A methionine on a β-strand lay at the centre of the site on this target, small ribosomal subunit protein bS6 from Streptococcus sanguinis, with aliphatic side chains beside it and aromatic and charged ones farther out.

Target sequence: MAKYEILYIIRPNIEEEAKNALVARFDSILTDNGATVVESKDWEKRRLAYEIQDFREGLYHIVNVEANDDAALKEFDRLSKINADILRHMIVKLDA

Starting 64-residue minibinder: MSEKEREEIKKLAQEFARILFKKYRESGASTTAAIHFTMELADKILNILLGSIDENFSIYIILQ

Modelled complex:
């Protein structure tokens, strides 16, 4: 069982209900692909170091994940890259 | 800049991000803080090297 932490940045002008649906969908992508979501939480709205898609702010979301392989993480990565509401993401495998 | 050069820059940024994450962790930063600082610095590198491009760049790092 390996542990991962994901931090991703959501565009700041998203409607609250749409943001909640996006978070829930990406949590489901993880669980549907064999991972356990240990924690999924909003971190904060932060100023970006650089403008991304004309945004200078972003909504940061953190997910702590446990999985036996990287299938869920690969699918999360794939779908995050093509989602217009996700500006950046980073997945780190923690020492386990 | 050619597509080959762009791919090489992305690879270098990925390797640098792995090193930065480890260094931030070694200096006492929490996992979340280390991820945040690494992502910010990696974004700076990509923007400097690739110019002002309004494309999303995802950094996917798996540490063993």
């Amino acid at each position: 069982m390996a542990k991962y932490e994901i931090l991703y940045i959501i565009r700041p002008n998203i409607e609250e209900e749409a943001k909640n649906a996006l978070v829930a969908r990406f949590d489901s992508i993880l669980t549907d692909n064999g991972a356990t979501v240990v924690e999924s939480k909003d971190w904060e709205k932060r100023r970006l170091a650089y403008e991304i898609q004309d945004f200078r702010e972003g909504l940061y979301h953190i997910v702590n994940v446990e999985a036996n392989d990287d299938a869920a993480l690969k699918e999360f990565d794939r779908l995050s890259k093509i989602n217009a509401d996700i500006l950046r993401h980073m997945i780190v495998k923690l020492d386990a | 800049m050619s597509e080959k050069e762009r791919e090489e820059i992305k690879k270098l940024a990925q390797e640098f991000a792995r090193i930065l994450f480890k260094k931030y962790r070694e200096s006492g930063a929490s996992t979340t803080a280390a991820i945040h600082f690494t992502m910010e610095l990696a974004d700076k590198i990509l923007n400097i090297l690739l110019g002002s491009i309004d494309e999303n760049f995802s950094i996917y790092i798996i540490l063993q």

The binder set its second helix across the target's sheet, over M90, while a loop and its C-terminal strand ran alongside target residues H89 to K93. All structures and binding effects were computed rather than measured. Each variant made one replacement in the parent sequence, meaning the best design at that point.

When I59F was introduced into the starting design, predicted binding improved. The isoleucine, in the loop before the binder's strand, had only made a backbone hydrogen bond with target H89. Phenylalanine lay against target M90 and paired its backbone with I91, while binder L63 gained a backbone bond to target K93. The ring may have helped seat the strand, and it was kept.

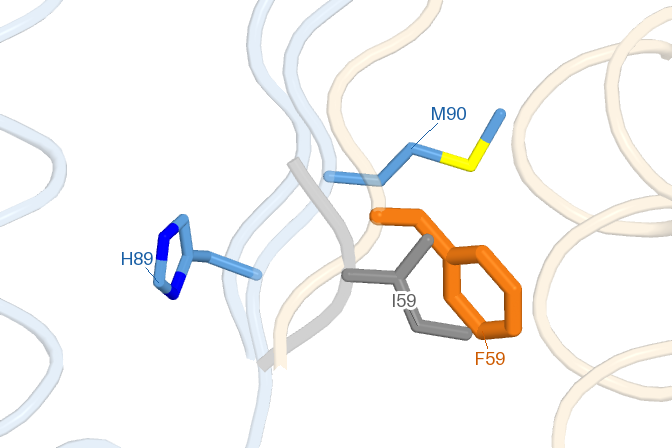
I59F near target H89 and M90, with the old side chain in gray, the new one in orange and target residues in blue. The close-ups each come from a single predicted structure, whose polar contacts are dashed; the description keeps to bonds found in a majority of the models.

Modelled affinity after H36Q was reduced. On the second helix, glutamine retained the histidine's contacts with target W43 and Y60 and added R46, so these contacts alone did not explain the decline.

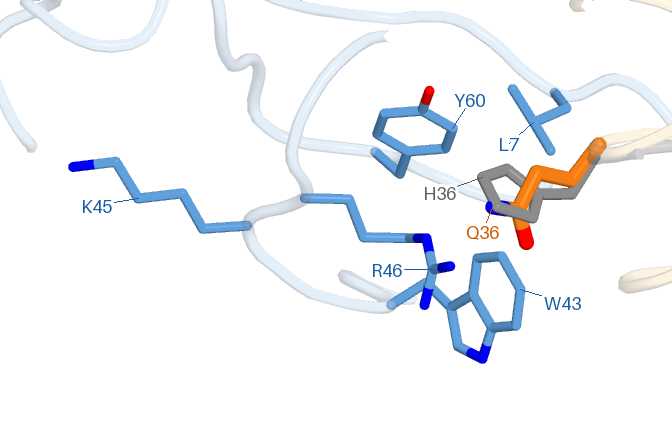
H36Q beside target W43, R46 and Y60.

For the L63E variant, binding was expected to be probably weaker than the parent sequence's. Glutamate preserved the binder strand's backbone bond to target K93 and gained a hydrogen bond to the D95 backbone, but lost the leucine's contact with V92. A carboxylate may have suited that nonpolar spot less well.

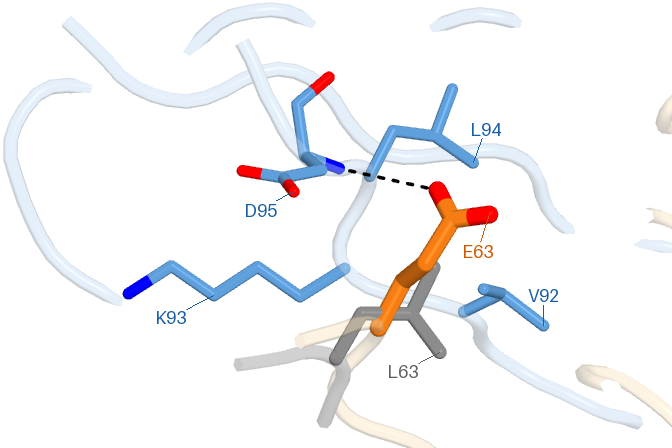
L63E alongside target V92, K93, L94 and D95.

Computed affinity following H36A turned out higher. Alanine still touched target W43 and Y60, and one helical turn away, binder E40 gained a salt bridge with target R46. Given the glutamine result, a small side chain plausibly let the helix settle better against these rings. H36A was carried forward.

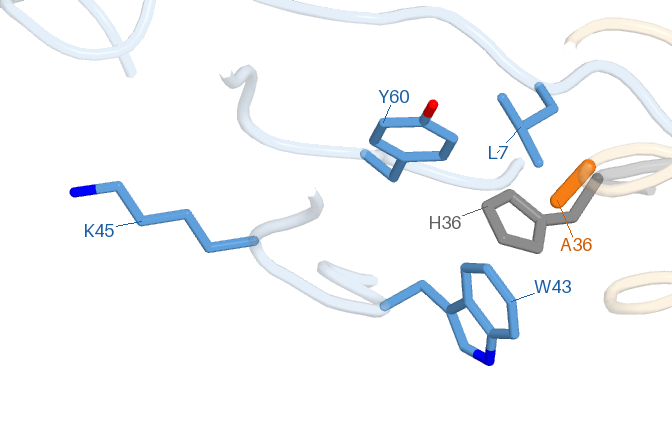
H36A facing target W43 and Y60.

Per the model, E40W lowered affinity for the target. Tryptophan exchanged the glutamate's salt bridge to target R46 and hydrogen bond to target Y60 for contact with A49. The added nonpolar surface apparently could not repay two well-matched polar interactions.

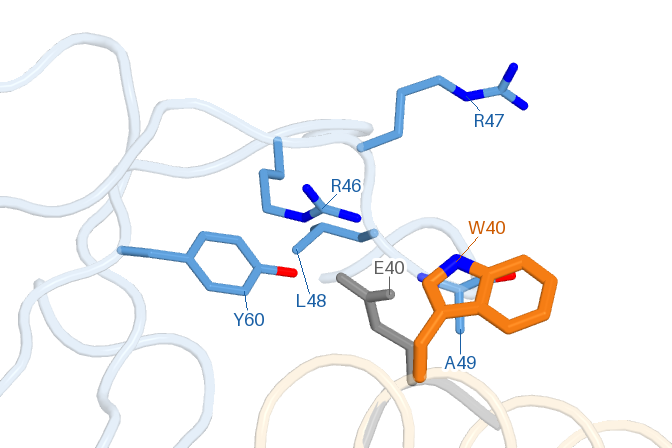
E40W among target R46, A49 and Y60.

With M39L in the parent sequence, predicted binding improved greatly. Leucine kept the methionine's contacts with target I9 and M90 and gave up H89, while farther along the helix binder D43 and K44 gained contacts with target R88 and Y50, respectively. A shorter, less flexible side chain may have fitted this hydrophobic patch more snugly. M39L joined I59F and H36A in the parent sequence.

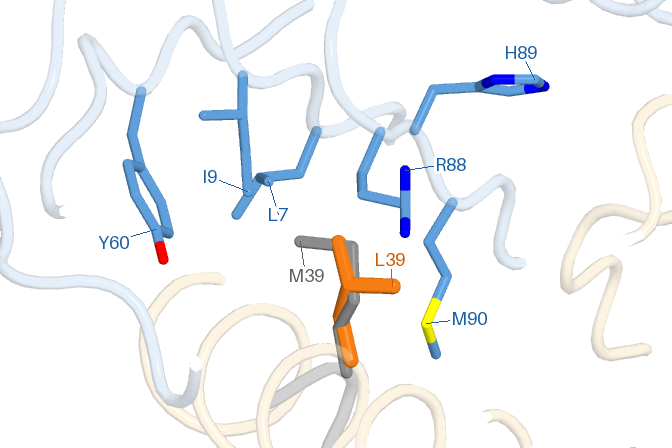
M39L surrounded by target L7, I9, H89 and M90.

After I35D, modelled affinity was reduced. The isoleucine had reached from the helix to target E5, L7, M90 and V92. Aspartate lost V92 and placed a negative charge near E5, so repulsion and the burial of a charge were both likely costs.

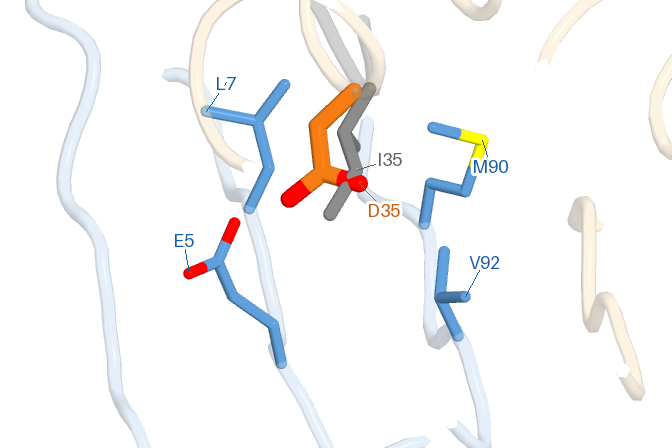
I35D near target E5, L7, M90 and V92.

The T31S variant was expected to bind about as well as the parent sequence. Threonine had touched target L94, whereas serine hydrogen-bonded to target E5, and binder F21 picked up a contact with L94. The exchange seemed even, and threonine stayed.

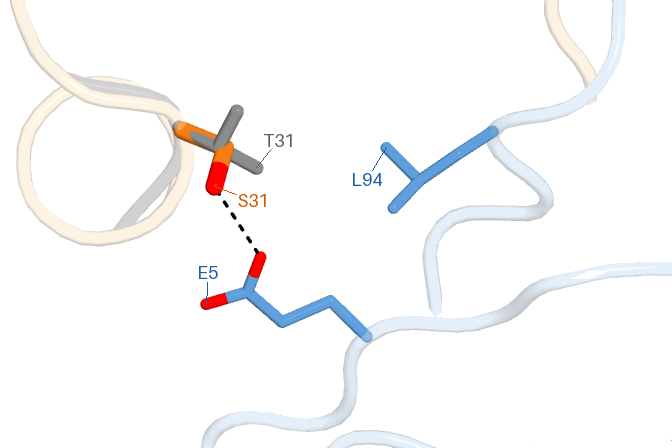
T31S with target E5 and L94.

Following D43L, computed affinity came out lower. The aspartate on the helix had formed a salt bridge with target R88 and a hydrogen bond with Y50. Leucine still rested against R88 but could make neither bond, suggesting that the carboxylate was what mattered.

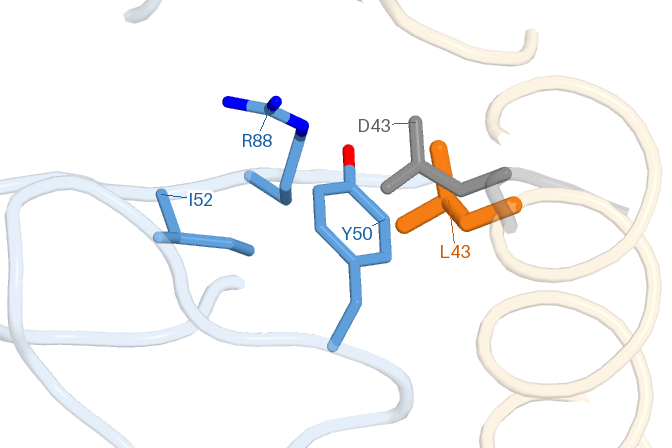
D43L beside target Y50, I52 and R88.

According to the model, S58N sharply lowered affinity. The serine in the binder's loop had hydrogen-bonded to target D77 and touched H89. Asparagine bonded to D77, K81 and H89, so its own contacts gave no reason for the drop. Binder I61 did lose contact with target V92, perhaps because the larger residue shifted the adjoining strand.

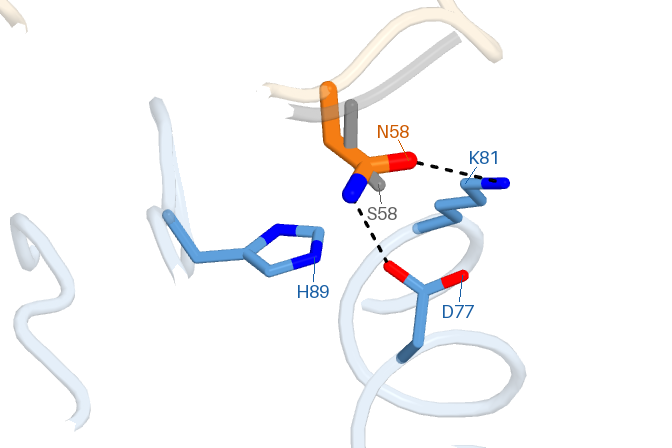
S58N among target D77, K81 and H89.

When L63R was introduced, predicted binding declined steeply. Arginine lost the leucine's contacts with target V92 and L94 and its backbone bond to K93, and brought a positive charge close to that lysine. Repulsion may have loosened the end of the strand, which had stayed paired with glutamate here.

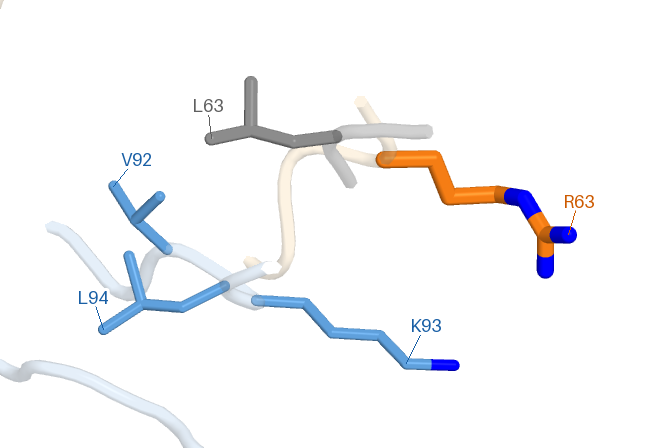
L63R alongside target V92, K93 and L94.

Modelled affinity after I53V was essentially unchanged. The loop isoleucine had leaned on target R88, which the shorter valine only grazed. That contact seemed to contribute little, and the parent sequence kept isoleucine.

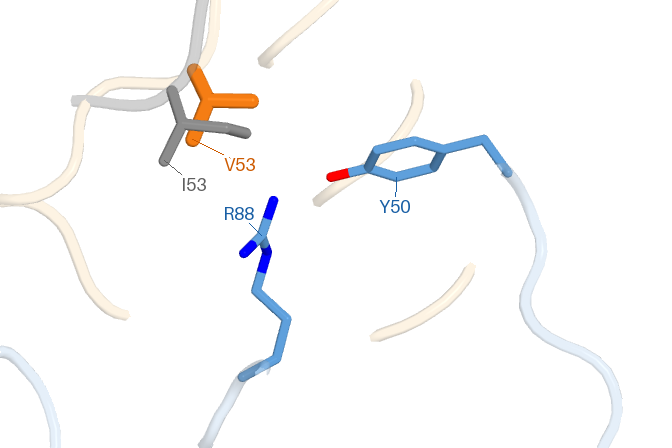
I53V near target Y50 and R88.

For K44E, the expectation was weaker binding than the parent sequence's. Both side chains lay against target A49 and Y50, leaving the result unexplained by contacts. One possibility was that another acid near binder E40 and D43 crowded negative charge onto the helix.

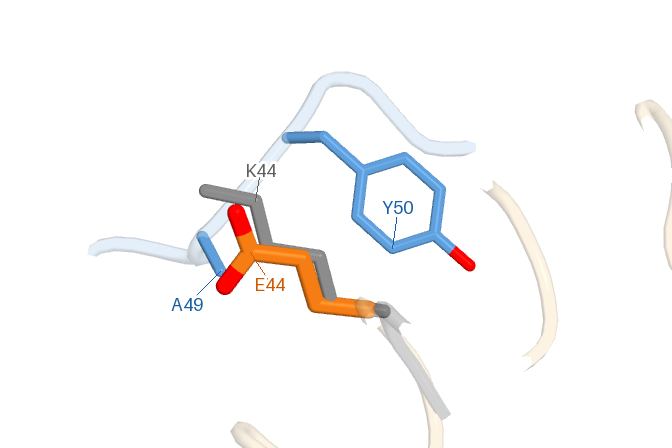
K44E next to target A49 and Y50.

Computed affinity following D43W proved far lower. Like leucine at this position, tryptophan touched target R88 but forfeited the salt bridge and the hydrogen bond to Y50. Binder E40 also stopped packing against target Y60, and binder K44 left target A49, hinting that the bulky ring disturbed its neighbours.

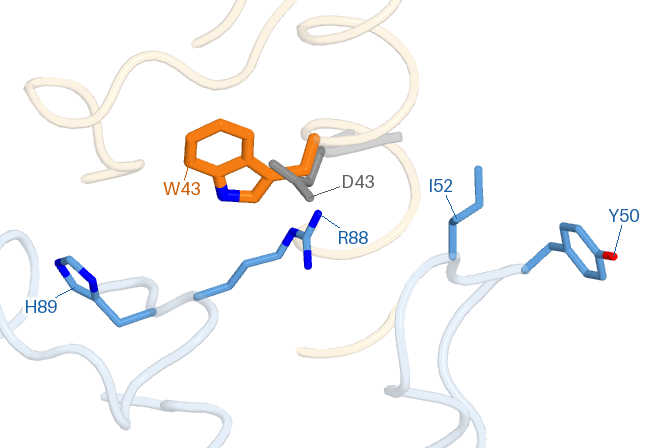
D43W among target Y50, I52, R88 and H89.

The model indicated that I35L lowered affinity. Leucine touched the same target residues as isoleucine, namely E5, L7, M90 and V92, so its partners did not account for the difference. Together with the aspartate result, this suggested that both hydrophobicity and isoleucine's particular branching counted.

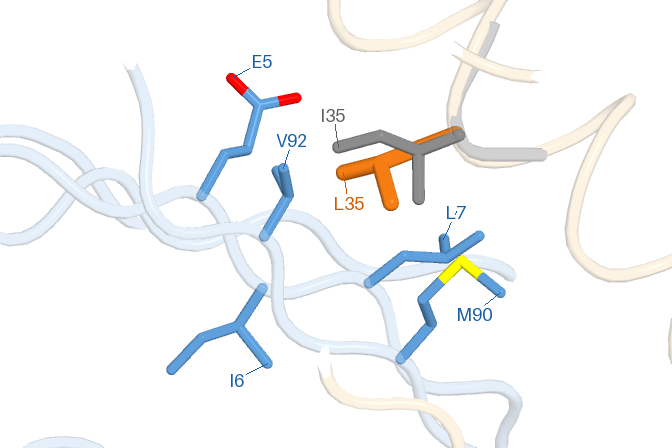
I35L facing target E5, L7, M90 and V92.

Once F59V was introduced, predicted binding fell markedly. Valine still touched target M90 and made backbone bonds with both H89 and I91, yet binder E40 and K44 lost packing against target Y60 and Y50, respectively. Since isoleucine had also trailed phenylalanine, a broad ring seemed to suit this position better than a smaller, β-branched side chain.

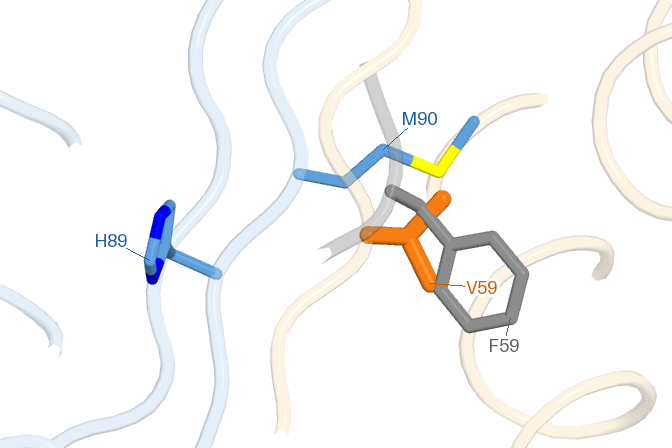
F59V beside target H89 and M90.

After S58H, modelled affinity was much reduced. Histidine kept the serine's hydrogen bond to target D77 and added one to K81, but binder Y60 lost contact with target L73. As with asparagine, extra bonds accompanied a poorer result, consistent with limited room beside the target's helix.

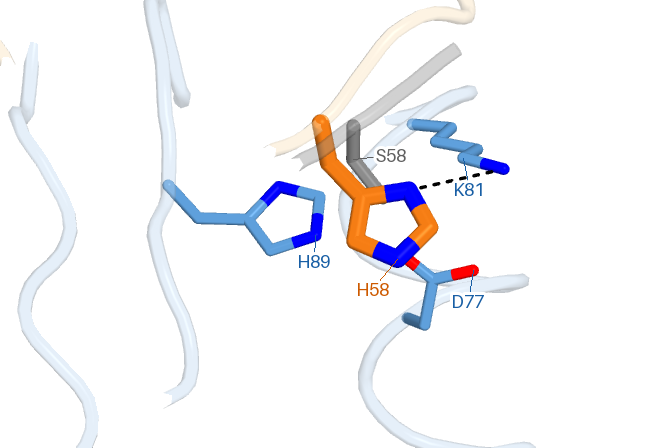
S58H near target D77, K81 and H89.

The best design overall was the M39L variant, which also carried I59F and H36A. It was predicted to bind far better than the starting design, and its interface was modelled with confidence.

Final sequence: MSEKEREEIKKLAQEFARILFKKYRESGASTTAAIAFTLELADKILNILLGSIDENFSFYIILQ

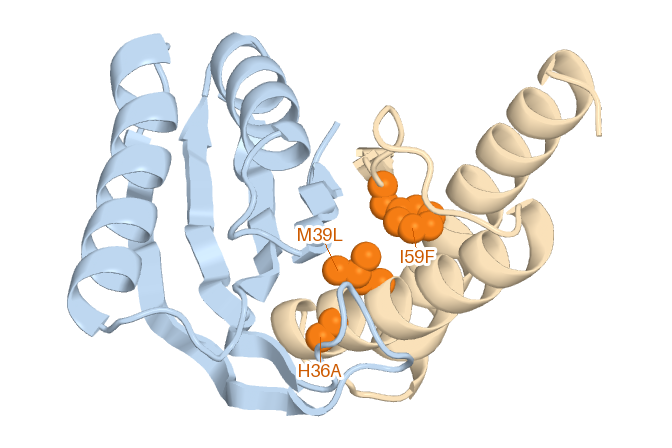
The final complex, with the target in pale blue, the binder in pale orange and the side chains from H36A, M39L and I59F as orange spheres.

The predictions favored a hydrophobic centre of well-fitted shapes around target M90: isoleucine at binder position 35, leucine at 39 and phenylalanine at 59, with a small alanine at 36 against target W43 and Y60. At the rim, they favored acids at binder positions 40 and 43 to pair with target R46 and R88, lysine over glutamate at 44, and a compact serine at 58 to bond with target D77. Binder F59, I61 and L63 paired their backbones with target I91 and K93, and leucine was preferred at 63 to cover target V92 and L94. Binder positions 31 and 53 each tolerated a slightly smaller residue.

The predictions argued against charge at binder positions 35 and 63, nonpolar replacements for the acids at 40 and 43, larger residues at 36 and 58, and a smaller one at 59. Extra hydrogen bonds alone were no assurance of better predicted binding.